# A nanobody against a PTS EIIB type-3 domain-containing protein

The starting design is a nanobody (VHH) of 125 residues, set against a PTS EIIB type-3 domain-containing protein from unclassified Chloroflexota. Structures and outcomes alike are computed rather than measured, each effect resting on how a structure prediction rates the interface.

Target sequence: MGASADSSAALRVIMVCAGGMSSSLVEGHIRQAAEAVGLALDLRSMSVFELERIDFGLAPAVDVILVAPQVRFLRRSVERRTAPAGIAVLSIEPMDFGMADGEAILHKLLTATGRAPAARA

Starting nanobody: QVQLVESGGGLVQAGGSLRLACIASGRTFSIFPMAWFRQAPGKEREFVAAILSKGYLKYYGESVKGRFTISRDNAKNTVYLQMNRLKPEDTAVYFCAARLFSGGGRVDNPANYFWGQGTQVTVSS

In silico complex, binder last:
């Protein structure tokens, strides 16, 4: 097991999605949950095409990629591209995305990365 | 109008356990982050624990982490604080607190909370 919880750096997350109002609402709710618990979060949403342009060897480090249900067919492709860089890939459950349940999604992020909820800046 | 009523305080010996409850009245309790704060005589209120509206995320002050557990039962509009391995330093008035909505900044900041009247917890050595 790698680093323990309590990183002082922001958790860096990319959400791959189809876009639209549902993705914006989910993103906002994740940010609200992170703020409530003092987790420094750098969350960006992007399309499949935008993700394909990223060179993970040159780009700023990314800790986690979240795959929205609408693009879940991409998960294996994303995993293959990101495995050399050690980036975690997580699917967002259809129920959590449909309900815009930012708290549940953030909980999944923290569980997968071993981060403590009250991470320090 | 929201009203918070704490219960379960009392006198307990060091090493003992106590369970606080906070019953919220009003129409929208299940959508509120809830917290417990405490205040010892002559001190400012200290953050103890918070739980977000769905109960997935829970946060604890450093002095109570590992000993206290916060939980909620949204069907009963009730938040609980299970306090184990109590120490004399835990002696304080414990306040239940609620926010009006999920967005309100860090839960350990006492701003933007609706407060209960408090319940006394006394831990003897």
């Amino acid at each position: 097991m790698g680093a323990s919880a309590d990183s002082s750096a922001a958790l860096r997350v990319i959400m791959v999605c189809a876009g639209g109002m549902s993705s914006s609402l989910v993103e906002g709710h994740i940010r609200q949950a992170a703020e409530a618990v003092g987790l420094a979060l750098d969350l960006r949403s992007m399309s499949v095409f935008e993700l394909e342009r990223i060179d993970f060897g040159l780009a700023p480090a990314v800790d986690v990629i979240l795959v929205a249900p609408q693009v879940r067919f991409l998960r294996r492709s994303v995993e293959r591209r990101t495995a050399p860089a050690g980036i975690a890939v997580l699917s967002i459950e259809p129920m959590d995305f449909g309900m815009a349940d930012g708290e549940a999604i953030l909980h999944k992020l923290l569980t997968a990365t071993g981060r403590a909820p009250a991470a320090r800046a | 109008q929201v009203q918070l009523v704490e219960s379960g305080g009392g006198l307990v010996q060091a090493g003992g356990s106590l369970r606080l409850a906070c019953i919220a009245s009003g129409r929208t309790f299940s959508i509120f982050p809830m917290a417990w704060f405490r205040q010892a005589p002559g001190k400012e209120r200290e953050f103890v624990a918070a739980i977000l509206s769905k109960g997935y995320l829970k946060y604890y002050g450093e002095s109570v982490k590992g000993r206290f557990t916060i939980s909620r039962d949204n069907a009963k509009n009730t938040v609980y604080l299970q306090m184990n391995r109590l120490k004399p330093e835990d002696t304080a008035v414990y306040f239940c607190a609620a926010r009006l909505f999920s967005g309100g900044g860090r839960v350990d900041n006492p701003a933007n909370y609706f407060w209960g009247q408090g319940t006394q917890v006394t831990v003897s050595s």

Numbering is sequential along each chain and follows no antibody scheme. The nanobody sits mainly on its CDR2 loop. Its K54 forms a salt bridge with target D101, and the backbone of residues 54 to 57 hydrogen-bonds to target E103. Binder L52, Y56, L57 and Y59 cover a surface that includes target V37, A104, L106, H107 and P117. In CDR3, V107 pairs backbone to backbone with target A36, and R106 rests against target G38. Every replacement below is in the nanobody.

## 1. L52H, K54H, Y59V and G105K

The predicted consequence of L52H, K54H, Y59V and G105K for complex formation is a loss. The mutant has no dependable docked structure. It gives up the lysine that pairs with target D101 and alters both L52 and Y59, which lie against target V37, but no single replacement can be blamed.

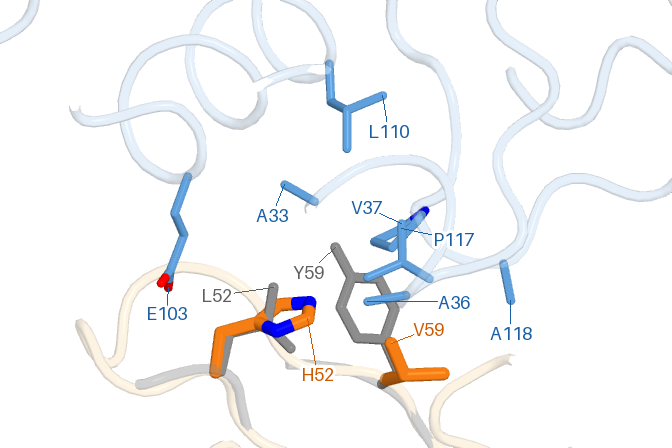
Y59V and L52H laid onto the earlier pose near target A36, V37, E103 and P117, with old side chains gray, new ones orange and target residues blue. The close-ups each come from a single predicted structure, whose polar contacts are dashed; the description keeps to bonds found in a majority of the models.

## 2. S53R, Y56F, Y59N and S102K

Together, S53R, Y56F, Y59N and S102K make what is expected to be a worse binder. The two serines only graze the target, whereas the tyrosines cover target H107 and P117, among others. No reliable pose emerges to separate their effects.

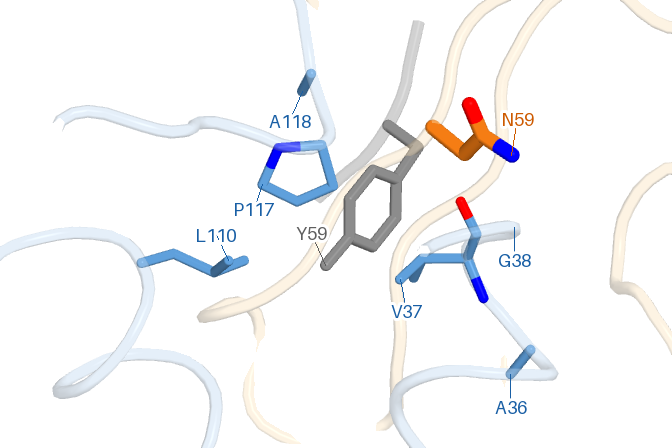
Y59N near target V37, P117 and A118.

## 3. Y56N

The predicted binding call for Y56N is a loss. The tyrosine lies against target E103, A104 and H107, and without it the placement is uncertain. A short, polar asparagine may cover that patch poorly.

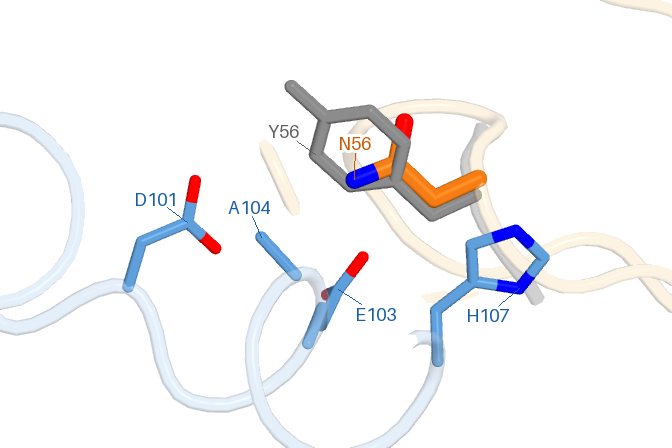
Y56N with target E103, A104 and H107.

## 4. Y59W

The thing to know about Y59W is that it weakens the modelled interaction. Y59 rests on target V37 and P117. The larger indole may not fit there, although no trustworthy pose is available to show a clash.

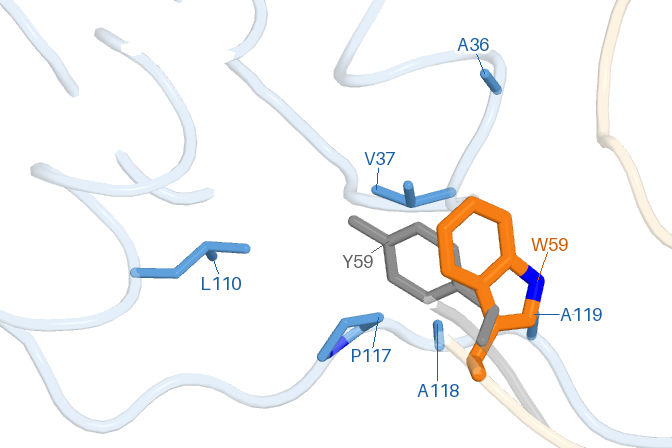
Y59W with target V37, P117 and A118.

## 5. Y56F

For complex formation, Y56F brings a predicted loss, with no settled pose. Only the hydroxyl is removed, and the hydrogen bond from this position to target E103 uses the binder's backbone. The contacts do not explain the result.

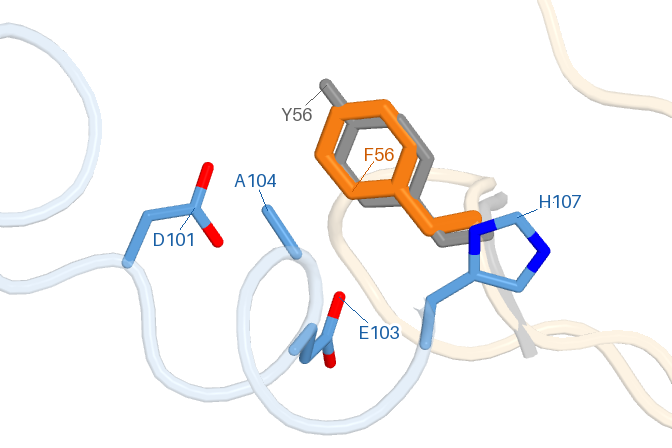
Y56F with target E103, A104 and H107.

## 6. K54G

K54G is computed to give a poorer binder, one that cannot be placed with confidence. Glycine removes the salt bridge to target D101 and the side-chain packing against target E103. A positive charge plausibly suits this acidic pair, though added loop flexibility could also matter.

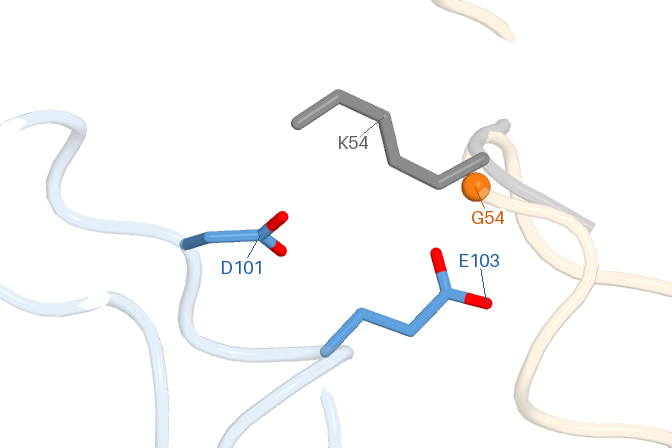
K54G with target D101 and E103.

## 7. S102G

For S102G, the predicted call on binding is a loss. This CDR3 serine only brushes target Q32, so its contacts hardly account for the uncertain docking that follows. Glycine may loosen the loop.

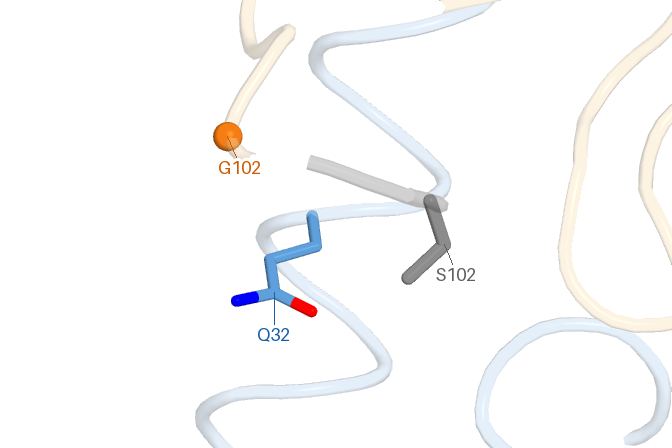
S102G laid onto the earlier pose near target Q32.

## 8. S53A

S53A leaves the predicted interaction about as it is. Where the serine scarcely reaches target E103, the alanine offers it a backbone hydrogen bond, while binder Y59 loses touch with target V37. The starting design remains the running best.

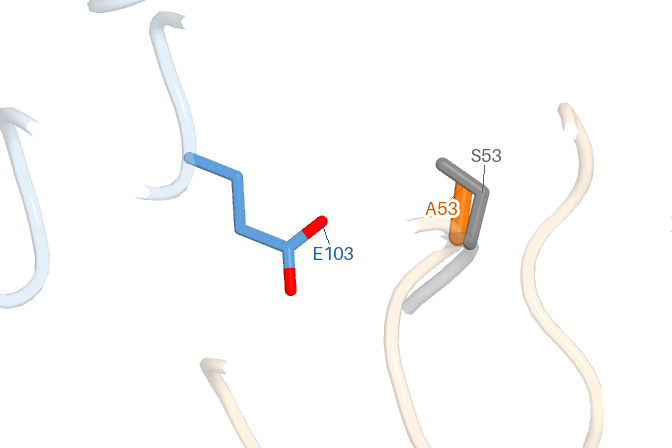
S53A beside target E103.

## 9. L57I

The computed consequence of L57I is a gain, and this mutant becomes the running best. Isoleucine keeps the leucine's packing against target V37, E103, L106 and H107, along with the backbone bond to E103. Binder L52 loses contact with target A36. Branching nearer the backbone may suit this largely nonpolar site, but the contacts show no clear cause.

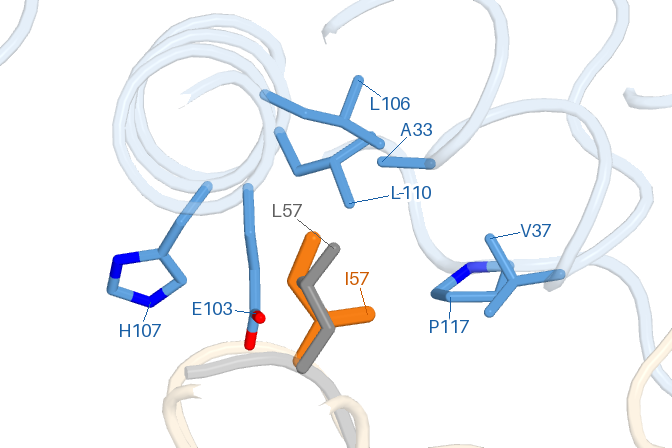
L57I among target V37, E103, L106, H107 and L110.

## 10. Y56R

Added to the running best, Y56R yields a binder predicted to be worse, with no reliable pose. Despite the nearby acids, a long, charged side chain seems a poor substitute for the ring lying across target A104 and H107.

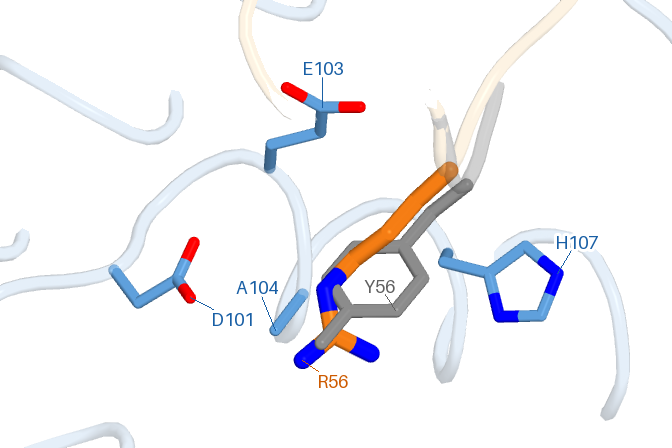
Y56R with target D101, E103, A104 and H107.

## 11. Y56L

The modelled binding call for Y56L is a gain, and the replacement is carried forward with I57. Leucine retains the backbone bond to target E103 and the packing on E103, A104 and H107. An aromatic ring is therefore unnecessary. Since phenylalanine fares badly, the advantage probably reflects shape more than hydrophobicity alone.

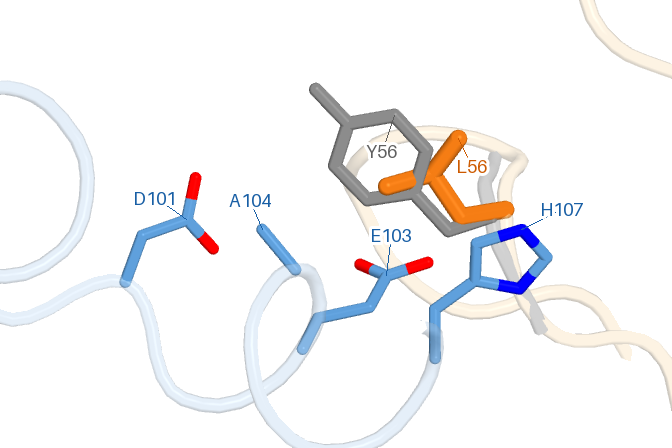
Y56L with target E103, A104 and H107.

## 12. Y59L

What matters about Y59L is that it greatly strengthens the predicted interaction, so it joins the running best. By now Y59 lies against target V37, P117, A118 and A119 and hydrogen-bonds to the backbone of target A118 and R120. Leucine gives up those bonds and V37 but keeps the other packing. Meanwhile binder I57 reaches target L110, and binder R106 bonds to the backbone of target A118. The smaller side chain may let its neighbours settle closer.

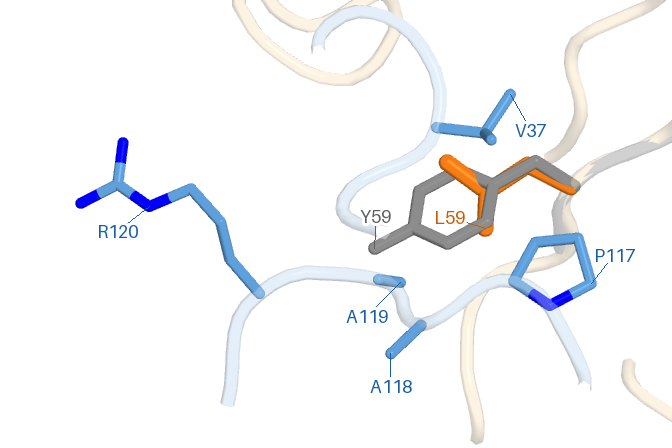
Y59L with target V37, P117, A118, A119 and R120.

## 13. F29I, S53P, L59M and G103Q

The joint consequence of F29I, S53P, L59M and G103Q is a predicted gain, and all four are kept. Methionine adds target V37 to the leucine's contacts. Proline gives up the hydrogen bonds that S53 has come to make with target E103. Binder positions 29 and 103 have no steady target contact before or after. The benefit cannot be assigned to any one replacement.

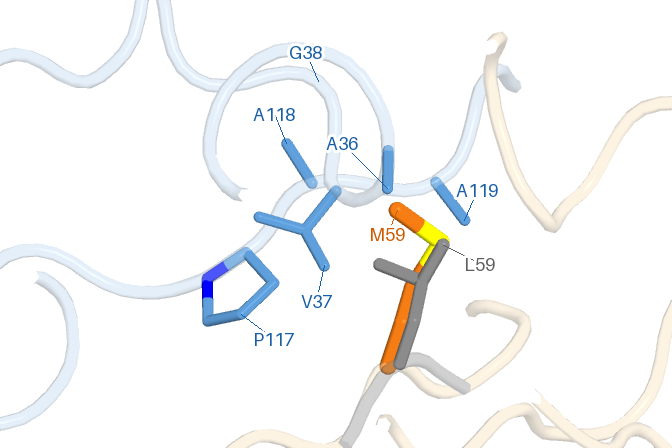
L59M with target V37, P117, A118 and A119.

## 14. D108V

D108V is expected to make a much worse binder. The CDR3 aspartate hydrogen-bonds to the backbone of target R120, which a valine side chain cannot do. The pose shifts, leaving the valine just grazing target E103. Binder F47, I57 and M59 lose target A119, V37 and A118, respectively, suggesting that the aspartate helps fix the nanobody's orientation.

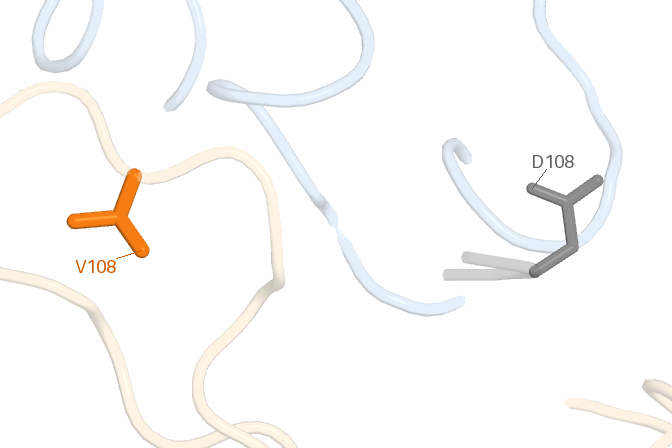
D108V with the old binder laid onto the new pose, and no target residue close enough to be drawn.

## 15. P53Y, K54N, K58W and R106Y

The predicted call for P53Y, K54N, K58W and R106Y is a large loss, with no credible docking. Bulky rings replace P53 and K58, which only skim the target. Also removed are the lysine paired with target D101 and the arginine bonded to target A118. Any of these changes could contribute.

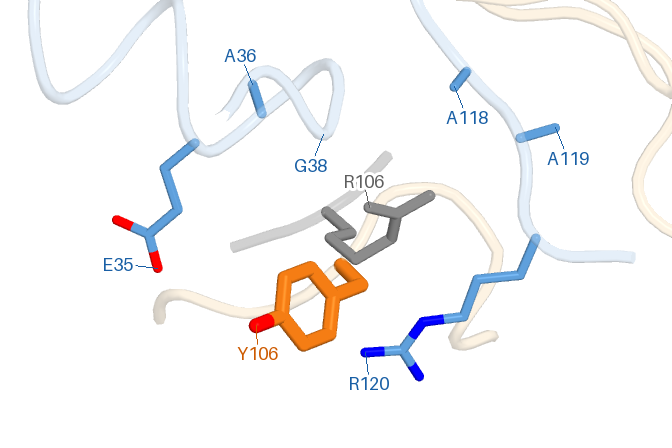
R106Y laid onto the earlier pose near target A118, A119 and R120.

## 16. R106G

R106G greatly weakens the modelled interaction. The arginine bonds to the backbone of target A118 and lies against target R120 despite their like charges, whereas glycine makes only glancing contacts. Binder G105 and V107 gain backbone bonds to target E35 and A119, and binder I57 trades target V37 and L110 for P117. The bond from binder D108 to target R120 disappears. The arginine's reach and hydrogen bonding appear to outweigh any repulsion.

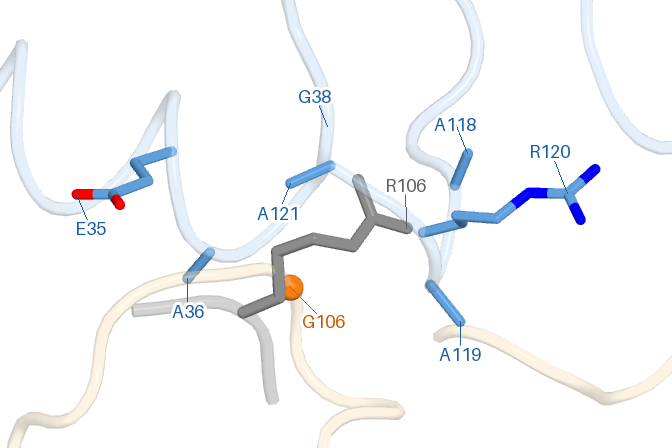
R106G with target E35, A36, A118, A119 and R120.

## 17. V107W

For complex formation, V107W means a large predicted loss. Tryptophan keeps the valine's backbone pairing and packing with target A36, and binder G105 gains a bond to target E35. However, binder I57 loses target V37. The bulk may disturb neighbouring packing, though the contacts explain the size of the loss only in part.

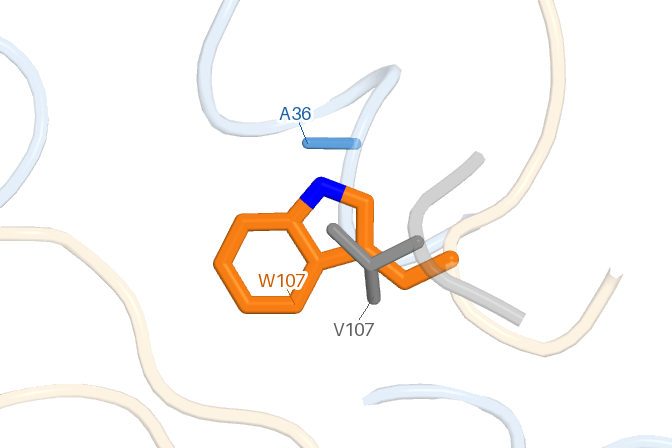
V107W against target A36.

## 18. L56P

L56P is predicted to give a far poorer binder. The leucine's backbone bonds to target E103 and H107 vanish, and only packing against H107 remains. Binder G55 and I57 lose their bonds to target E103 as well. Proline has no amide hydrogen and restricts the backbone, so it probably disrupts the whole turn.

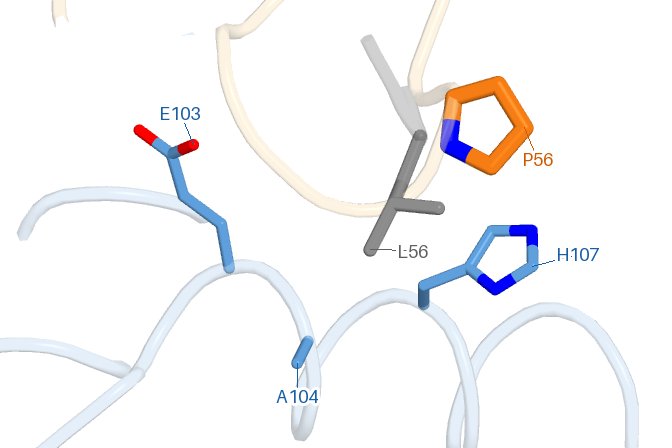
L56P with target E103, A104 and H107.

## What this target wants from a binder

The best design overall is mutant 13, which carries F29I, S53P, Y56L, L57I, Y59M and G103Q. Its interface is predicted with confidence, and its computed binding is far better than that of the starting design.

Final nanobody: QVQLVESGGGLVQAGGSLRLACIASGRTISIFPMAWFRQAPGKEREFVAAILPKGLIKMYGESVKGRFTISRDNAKNTVYLQMNRLKPEDTAVYFCAARLFSQGGRVDNPANYFWGQGTQVTVSS

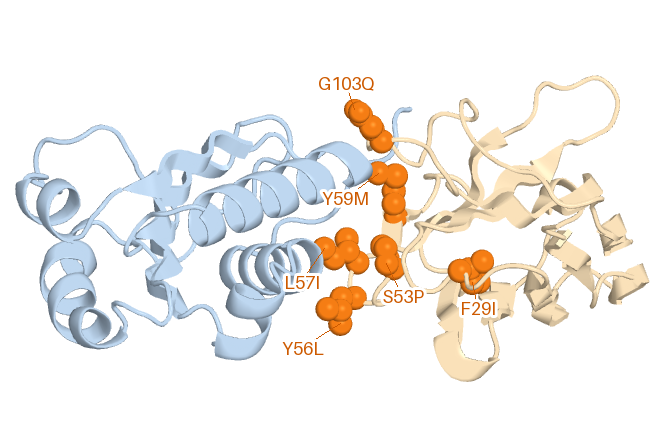
The whole final complex, with the target pale blue, the binder pale orange and side chains that differ from the start as orange spheres.

The predictions favor a CDR2 turn whose backbone, from position 54 to 57, hydrogen-bonds to target E103, with lysine at 54 facing target D101. Around it they favor medium-sized aliphatic side chains: leucine at 56 against target A104 and H107, isoleucine at 57 against target V37, L106 and L110, and leucine or methionine at 59 along target P117 to A119. In CDR3, they favor a compact valine at 107 against target A36, with arginine at 106 and aspartate at 108 bonding to the backbone of target A118 and R120.

The same predictions argue against proline, asparagine, arginine or phenylalanine at binder position 56, tryptophan at 59 or 107, glycine at 54, 102 or 106, and valine at 108.